The target is serine--tRNA ligase.

Target sequence: MGVVPDDVIKEKDEEIAKLIKEIGGLVAELRKVSEESQRLELINKITEKERDLRAVRQAKGRLCAVLPKVQKLW

Starting antibody Fv, numbered sequentially along each chain: VH: QVQLVQSGAEVKKPGASVKVSCKAFGYTSTMNYAHWVRQAPGQGLEWVGWIKLNSGKTNYAQKFQGRVTMTRDTSISTAYMELSRLRSDDTAVYYCARDSDKNYGEGIWGQGTMVTVSS VL: DIQMTQSPSSVSASVGDRVTIACRASESIHILLNWYQQRPGKAPQLLIYAGFLLHSGVPSRFSGSGSGTDFTLTINSLQPEDFATYYCQQFYNTPATFGGGTKLEIK

Here is the predicted structure of the unmutated complex.
Amino acid sequence: MGVVPDDVIKEKDEEIAKLIKEIGGLVAELRKVSEESQRLELINKITEKERDLRAVRQAKGRLCAVLPKVQKLW
Amino acid sequence: QVQLVQSGAEVKKPGASVKVSCKAFGYTSTMNYAHWVRQAPGQGLEWVGWIKLNSGKTNYAQKFQGRVTMTRDTSISTAYMELSRLRSDDTAVYYCARDSDKNYGEGIWGQGTMVTVSS
Amino acid sequence: DIQMTQSPSSVSASVGDRVTIACRASESIHILLNWYQQRPGKAPQLLIYAGFLLHSGVPSRFSGSGSGTDFTLTINSLQPEDFATYYCQQFYNTPATFGGGTKLEIK
């Protein structure tokens, strides 16, 4: 019922927080590495995680857009 | 807790050299780079180069190649930038900057060193 | 070298306004872009790193977005202390070039 959308939103927020932390860690690692192939590997991982983050944020946005339209018993 | 303190303002004539120092206090990070950035009066920020503090390896913007030398003395936690053959358009505030934590970006900046080049 | 183009070069706004500042890279830099704030007479201060990550202590009214070549800095509900100059900087490749800056002035 209405609690399920709240649980799902909390799960999306936790996933978002995890991805942000992972991206920050990869960026910190990138600044320490000068070898081109290692840099490219880190850049690819960062790009993949940022794509994943966008997808999760979009999924959360879709859920938030429908929640006010669903009326549940109190 | 981490602080960068730069040497004092300098007034130089064209053709001279200047050496600016940047000393780190309270530094406990394994951050590897010191960046130098300058800003002419009323103008924007211009990246000069970096020095990798553990190795001394440098990378300079092409505009400064042949005129800039960056060094460091790890025993006193100090980075240096020397700019030679000064001309009037080198008049600027010169900043050193380092990463603020493990994550990136020049988050810790020195107070800036004004270098004035005048006849 | 990667050229960073900021627009507008200046903007006038009132306290409480929402302001958007753009930064465009001449080639893809993925999300490897920082935003700095510089108040008159002060050193720059890091606001946002890696396109969207807020630096410690930065108010949540600041946000960043974008990837590839097009990036934006958004300031929601402007405060008096936000009137400053803003710079983007790419850190994908050396030289780690800055944008030309955007001066945010009180209207």
């Amino acid at each position: 019922m209405g609690v399920v959308p709240d649980d799902v939103i909390k799960e999306k927020d936790e996933e978002i927080a995890k991805l942000i932390k992972e991206i920050g860690g990869l960026v910190a690692e990138l600044r320490k590495v000068s070898e081109e192939s290692q840099r490219l590997e880190l850049i690819n991982k960062i790009t993949e995680k940022e794509r994943d983050l966008r997808a999760v944020r979009q999924a959360k946005g879709r859920l938030c857009a429908v929640l006010p339209k669903v009326q549940k018993l109190w | 807790q981490v602080q960068l303190v730069q040497s004092g303002a300098e007034v130089k004539k064209p053709g001279a050299s200047v050496k600016v120092s940047c000393k780190a206090f309270g530094y406990t990070s394994t951050m590897n780079y010191a960046h130098w950035v300058r800003q002419a009066p009323g103008q924007g920020l211009e990246w000069v180069g970096w020095i990798k503090l553990n190795s001394g390896k440098t990378n300079y913007a092409q505009k400064f190649q042949g005129r800039v030398t960056m060094t460091r003395d790890t025993s006193i936690s100090t980075a240096y930038m020397e700019l030679s053959r000064l001309r009037s358009d080198d008049t600027a505030v010169y900043y050193c900057a380092r990463d603020s934590d493990k994550n990136y970006g020049e988050g810790i900046w020195g107070q800036g060193t004004m270098v004035t080049v005048s006849s | 070298d990667i050229q960073m183009t900021q627009s507008p070069s200046s903007v006038s706004a009132s306290v409480g306004d929402r302001v958007t500042i753009a930064c465009r890279a001449s080639e893809s830099i993925h999300i490897l872009l920082n935003w700095y704030q510089q108040r008159p007479g002060k050193a720059p201060q890091l606001l946002i790193y890696a396109g969207f990550l807020l630096h410690s202590g930065v108010p949540s009214r600041f946000s960043g977005s974008g990837s590839g070549t097009d990036f934006t800095l958004t300031i929601n509900s402007l405060q008096p202390e936000d009137f400053a100059t803003y710079y983007c900087q790419q850190f994908y490749n050396t030289p780690a070039t800055f944008g030309g800056g955007t001066k945010l002035e009180i209207k």

All structures and binding outcomes here are computed predictions, not measurements.

The first step is light-chain His30→Phe, in CDR-L1. The histidine rests against target Ile43 and hydrogen-bonds to target Thr47. Computed for His30→Phe: weaker binding, so the starting design stays. The variant cannot be placed reliably on the target, which leaves no contacts to interpret. Possibly the larger, nonpolar ring fits poorly against this helix.

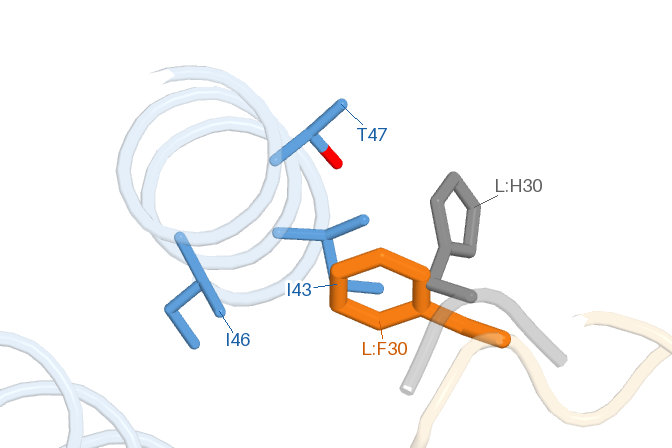
Light-chain His30→Phe near target Ile43, Ile46 and Thr47, with the old side chain gray, the new one orange and target residues blue. Here and below, any dashes link polar atoms that lie close in one sampled model; some don't hold up in repeat predictions, and the text doesn't count them.

Light-chain His30→Pro replaces the same histidine beside target Ile43 and Thr47. Predicted effect on binding: essentially none, and histidine is retained. Proline only grazes those residues and cannot make the side-chain hydrogen bond, which suggests that the bond is dispensable.

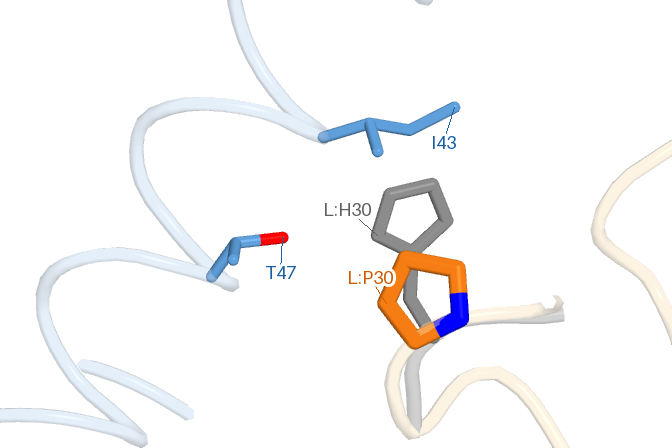
Light-chain His30→Pro with target Ile43 and Thr47.

Next is light-chain Tyr92→Phe, in CDR-L3. The tyrosine lies against target Ile43, and its backbone hydrogen-bonds to target Arg39. Bottom line on Tyr92→Phe: predicted binding is about the same, so tyrosine stays. Phenylalanine keeps both interactions, which apparently depend on the ring and backbone and have little use for the hydroxyl.

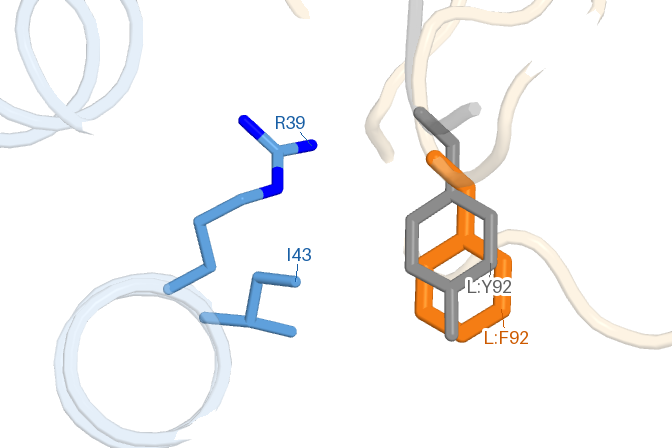
Light-chain Tyr92→Phe with target Arg39 and Ile43.

Heavy-chain Lys102→Ser + light-chain Ala96→Trp alters CDR-H3 and CDR-L3 together. The lysine brushes target Ala28, and the alanine has no lasting contact with the target. The prediction is that the pair greatly strengthens binding, and it becomes the best design so far.

Ser102 makes no persistent contact, while Trp96 settles against target Arg31. Hydrogen bonds also appear between heavy-chain Lys57 and target Ser34, and between the light-chain Phe91 backbone and target Arg39. The indole may fill space that alanine leaves empty, and removing a lysine may ease repulsion near the target's basic residues. Neither substitution is tested alone, so the credit belongs to the pair.

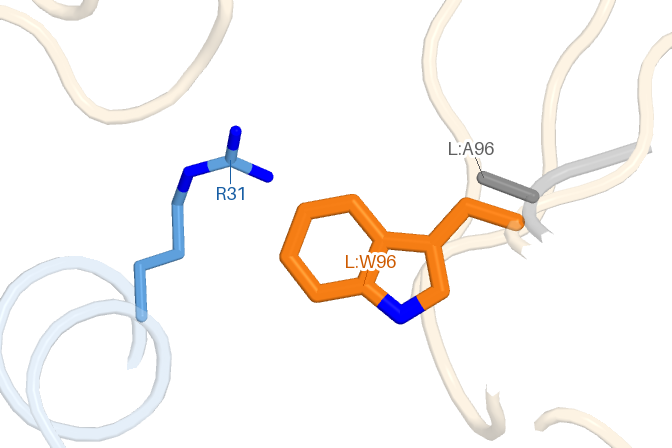
Light-chain Ala96→Trp with target Arg31.

The next step is heavy-chain Lys57→Tyr + Gly105→Glu. Lys57, in CDR-H2, hydrogen-bonds to target Ser34, and Gly105, in CDR-H3, just reaches target Arg31. Modelling the pair suggests much poorer binding, and neither is kept. Neither new residue engages the target steadily, and the light-chain Phe91 backbone loses its bond to target Arg39. The lost bonds could explain this, as could a loop disturbed by replacing its flexible glycine.

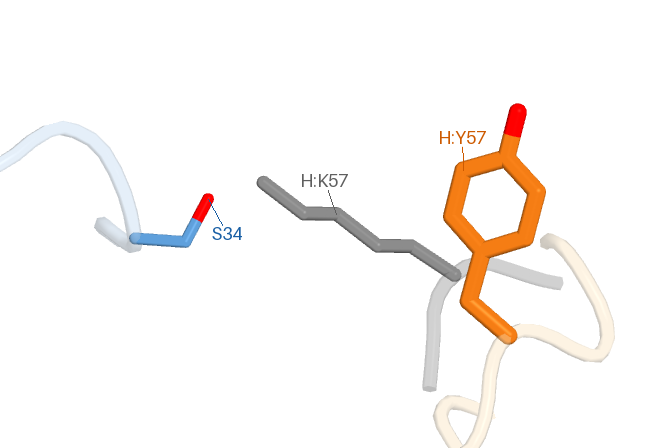
Heavy-chain Lys57→Tyr with target Ser34.

Heavy-chain Glu106→Phe changes a CDR-H3 residue that forms a salt bridge with target Arg31. The modelled interaction with the target suffers, so glutamate stays. Phenylalanine finds no stable partner. Light-chain Phe91 gains contact with target Leu30, but heavy-chain Tyr33 and Lys52 lose their interactions with target Lys32, and heavy-chain Lys57 loses its bond to target Ser34. Beyond removing a charge, the bulky ring seems to unsettle the neighbouring loops.

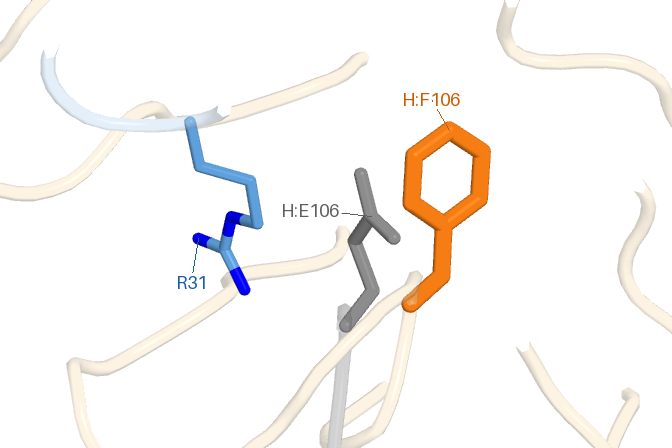
Heavy-chain Glu106→Phe with target Arg31.

Also in CDR-H3 is heavy-chain Tyr104→Glu. The tyrosine covers target Gly24 and Ala28, and its backbone hydrogen-bonds to target Arg31. Computed for Tyr104→Glu: tighter binding, and the substitution is carried forward. Glutamate only skims Arg31, while light-chain framework residue Tyr49 now meets target Val27. The glutamate's own contacts do not explain the gain. Its charge may suit this basic patch, or removing the ring may let the light chain sit closer.

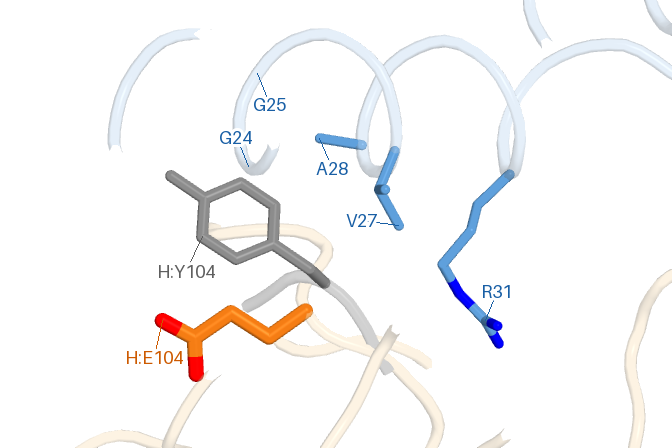
Heavy-chain Tyr104→Glu with target Gly24, Val27, Ala28 and Arg31.

Heavy-chain Ser102→Asp puts another acid into that loop, where serine makes marginal contact with target Ala28. The predicted effect is neutral, and serine remains. Aspartate has the same faint contact and forms no salt bridge, so it probably lies too far from a positive partner to help.

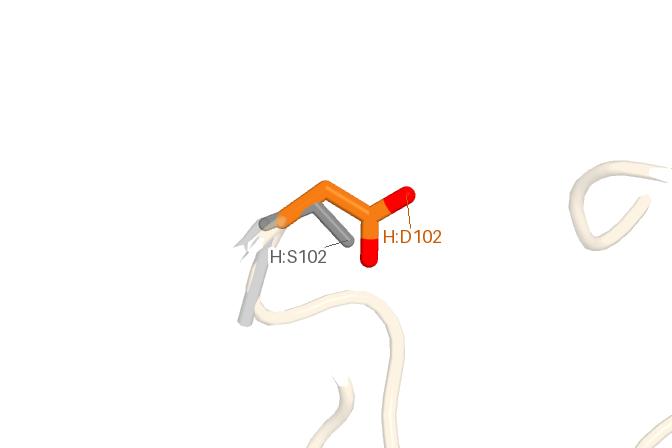
Heavy-chain Ser102→Asp, with no target residue near enough to be drawn.

Light-chain His30→Glu returns to the histidine that contacts target Ile43 and Thr47. Bottom line on His30→Glu: poorer predicted binding, and it is dropped. Glutamate hydrogen-bonds to Thr47 and leans on it, but the Ile43 packing goes, as does that between light-chain Tyr49 and target Val27. Since proline is tolerated with little Ile43 contact, charge is a likelier cause, perhaps through repulsion from nearby target Glu50.

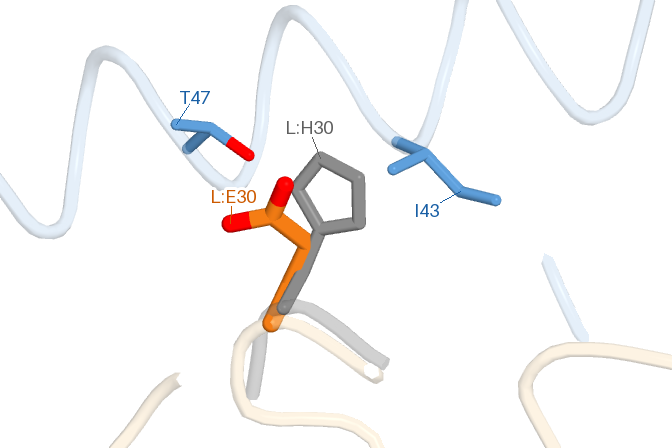
Light-chain His30→Glu with target Ile43 and Thr47.

Light-chain His30→Pro + Trp96→Tyr follows. In the best design so far, the histidine still engages target Ile43 and Thr47, while the tryptophan now only brushes target Arg31 and Arg39. The expectation is that the pair leaves binding about unchanged, and it is not adopted. Proline again sits lightly on Ile43 and Thr47, and tyrosine just reaches Arg39. Position 96 appears to accept another large aromatic residue, at least in this combination.

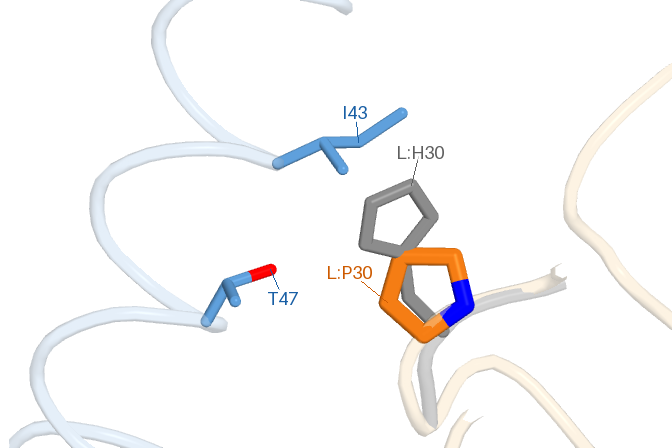
Light-chain His30→Pro, one substitution of the pair, with target Ile43 and Thr47.

Next is heavy-chain Asn103→Ile + light-chain Phe52→Asp. The asparagine, in CDR-H3, rests on target Ala28, and the phenylalanine, in CDR-L2, lies against target Ile23 and Leu53. Modelling suggests far poorer binding, and both are discarded. No dependable bound arrangement emerges, so the new contacts are unknown. Putting a carboxylate against a hydrophobic patch is plausibly costly, but the isoleucine may contribute too.

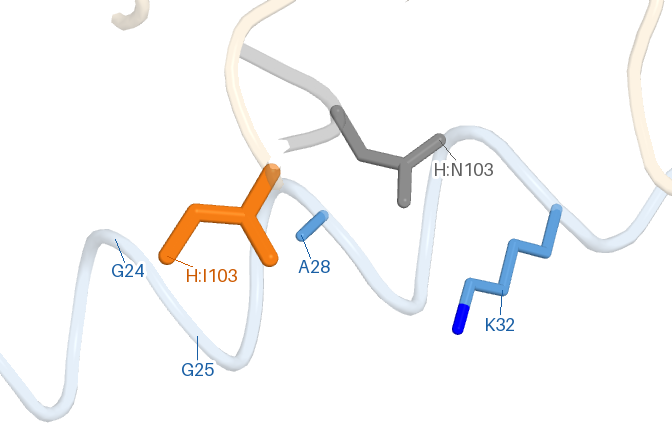
Heavy-chain Asn103→Ile, with the variant laid onto the earlier design's pose, near target Gly24, Gly25, Ala28 and Lys32.

Heavy-chain Tyr33→Arg + light-chain Ala50→Ser changes CDR-H1 and CDR-L2. The tyrosine lies along target Arg31 and Lys32 and hydrogen-bonds to the backbone of target Val33, while the alanine touches target Val27. The predicted interaction suffers badly, and the best design so far stands.

Serine still contacts Val27, but arginine replaces the ring's interactions with a hydrogen bond to the Arg31 backbone. Heavy-chain Trp50 loses its packing with target Ser34, light-chain Tyr49 its packing with target Val27, and light-chain Phe91 its bond to target Arg39. A positive charge beside Arg31 and Lys32 is a likely liability, although its effect cannot be separated from the serine's.

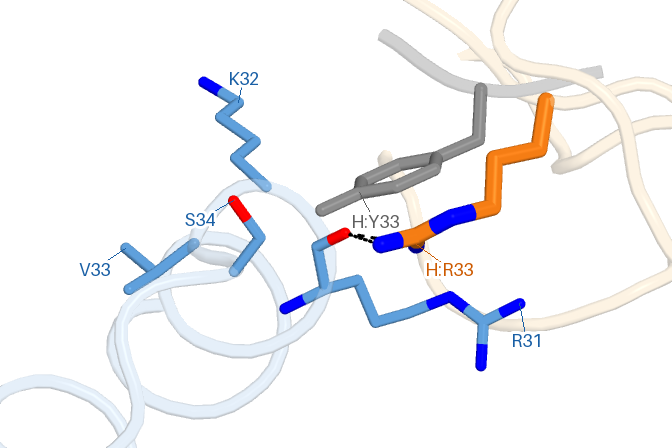
Heavy-chain Tyr33→Arg with target Arg31, Lys32, Val33 and Ser34.

Heavy-chain Tyr33→Phe removes only the hydroxyl from the same tyrosine, which contacts target Arg31, Lys32 and the Val33 backbone. Predicted effect on binding: favorable, making this the best design so far. The hydrogen bond is gone, but the ring keeps Arg31 and Lys32 and also meets target Ser34. Heavy-chain Lys57 gains a salt bridge with target Glu35. Without the hydroxyl, this target loop may settle more comfortably against the heavy chain.

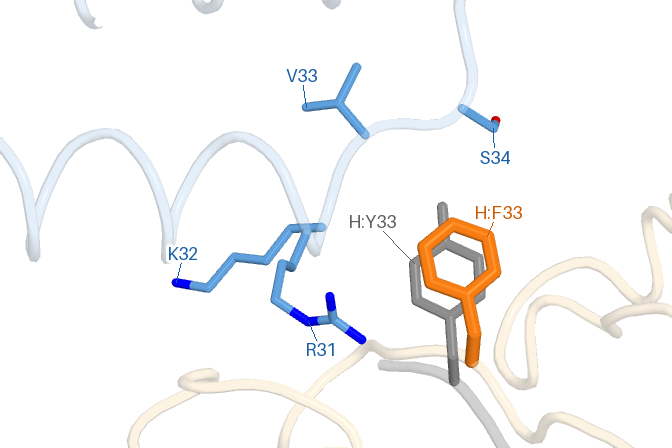
Heavy-chain Tyr33→Phe with target Arg31, Lys32, Val33 and Ser34.

Nearby in CDR-H1, heavy-chain Met31→Asp replaces a residue in glancing contact with target Lys32. Bottom line on Met31→Asp: predicted binding is essentially unaffected, so methionine stays. Aspartate does form a salt bridge with Lys32. At the edge of an interface, such a pair may gain little over what both charges already get from water.

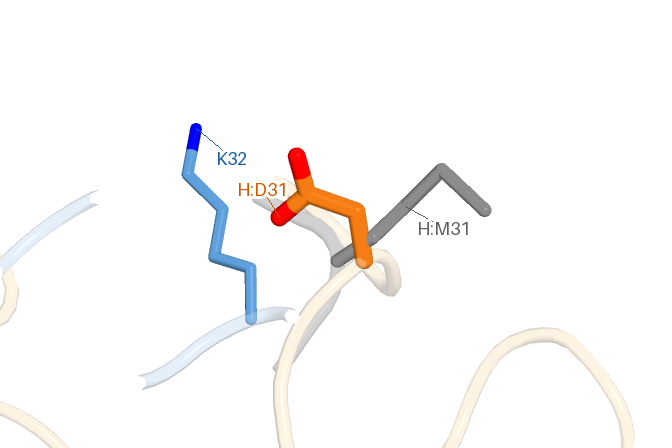
Heavy-chain Met31→Asp with target Lys32.

Heavy-chain Asp99→Phe alters a CDR-H3 residue that both presses against target Arg31 and forms a salt bridge with it. The prediction is that Asp99→Phe weakens binding sharply, and it is rejected. The ring touches Arg31 but cannot balance its charge. Heavy-chain Lys52, Lys57 and Asn103 lose their interactions with target Lys32, Glu35 and Ala28 respectively, while light-chain Leu53 picks up target Ile20 and Ile23. This suggests that the Fv shifts when a large ring takes the place of Arg31's compact, charged partner.

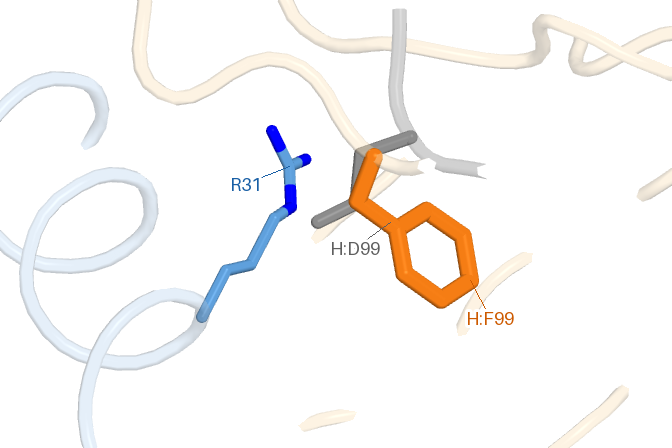
Heavy-chain Asp99→Phe with target Arg31.

Light-chain Leu32→Phe enlarges a CDR-L1 side chain nestled against target Leu30 and Ile43. Modelling Leu32→Phe suggests much poorer binding, so leucine is kept. Phenylalanine retains those contacts and reaches target Ile46 as well. However, light-chain His30 loses its hold on target Ile43 and Thr47, and the salt bridge between heavy-chain Lys57 and target Glu35 breaks. The ring probably overfills the site and pushes other parts of the interface apart.

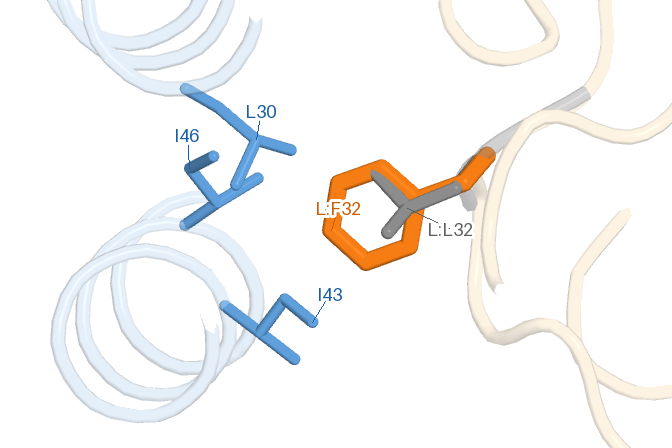
Light-chain Leu32→Phe with target Leu30, Ile43 and Ile46.

Heavy-chain Glu106→Ile revisits the glutamate that pairs with target Arg31. The modelled interaction is largely unaffected, and glutamate is retained. Isoleucine only grazes Arg31. Heavy-chain Asn103 gains contact with target Lys32, while heavy-chain Lys52 loses its bond to that residue's backbone. This salt bridge therefore looks dispensable, and the earlier loss with phenylalanine may reflect size or shape, though the two steps start from different designs.

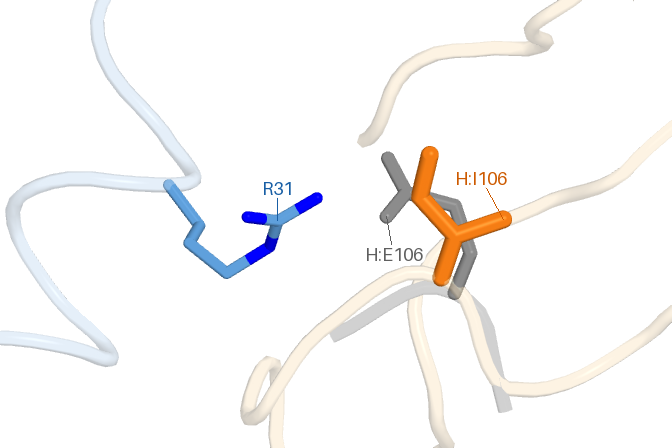
Heavy-chain Glu106→Ile with target Arg31.

The best design overall carries heavy-chain Tyr33→Phe + Lys102→Ser + Tyr104→Glu and light-chain Ala96→Trp. It is predicted to bind far better than the starting design, and its interface is modelled with confidence.

Its sequence: VH: QVQLVQSGAEVKKPGASVKVSCKAFGYTSTMNFAHWVRQAPGQGLEWVGWIKLNSGKTNYAQKFQGRVTMTRDTSISTAYMELSRLRSDDTAVYYCARDSDSNEGEGIWGQGTMVTVSS VL: DIQMTQSPSSVSASVGDRVTIACRASESIHILLNWYQQRPGKAPQLLIYAGFLLHSGVPSRFSGSGSGTDFTLTINSLQPEDFATYYCQQFYNTPWTFGGGTKLEIK

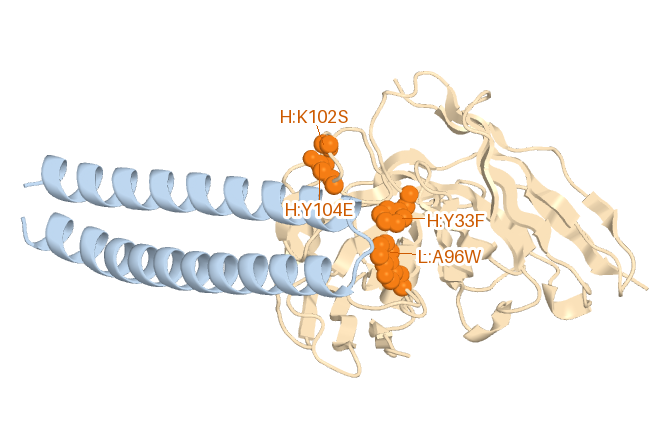
The whole final complex, with the target pale blue, the binder pale orange and the side chains that differ from the start as orange spheres.

Across these variants, the predictions favor a heavy chain that meets target Arg31 and the following loop with both acidic and aromatic side chains. They prefer aspartate to phenylalanine at heavy-chain position 99, and phenylalanine to tyrosine at 33. Heavy-chain Trp50, Lys52 and Lys57 hold the target stretch from Lys32 to Glu35. In CDR-H3, glutamate does better than tyrosine at 104, position 102 accepts serine or aspartate, and 106 accepts glutamate or isoleucine.

On the light chain, the predictions favor well-fitted hydrophobic side chains against the target helices: Leu32 on target Leu30 and Ile43, Phe52 on target Ile23 and Leu53, and Tyr49, Ala50 and Phe91 around target Val27. Light-chain position 92 takes tyrosine or phenylalanine, and 30 takes histidine or proline. A large aromatic at light-chain 96 is favored together with serine at heavy-chain 102.

The predictions argue against phenylalanine at light-chain 30 or 32 and heavy-chain 99 or 106, and against glutamate at light-chain 30. With less certainty, because they appear only in pairs, they also disfavor an acid at light-chain 52, arginine at heavy-chain 33, and tyrosine and glutamate at heavy-chain 57 and 105. An added contact or salt bridge does not by itself improve predicted binding, and a side chain is best judged by how the whole interface sits around it.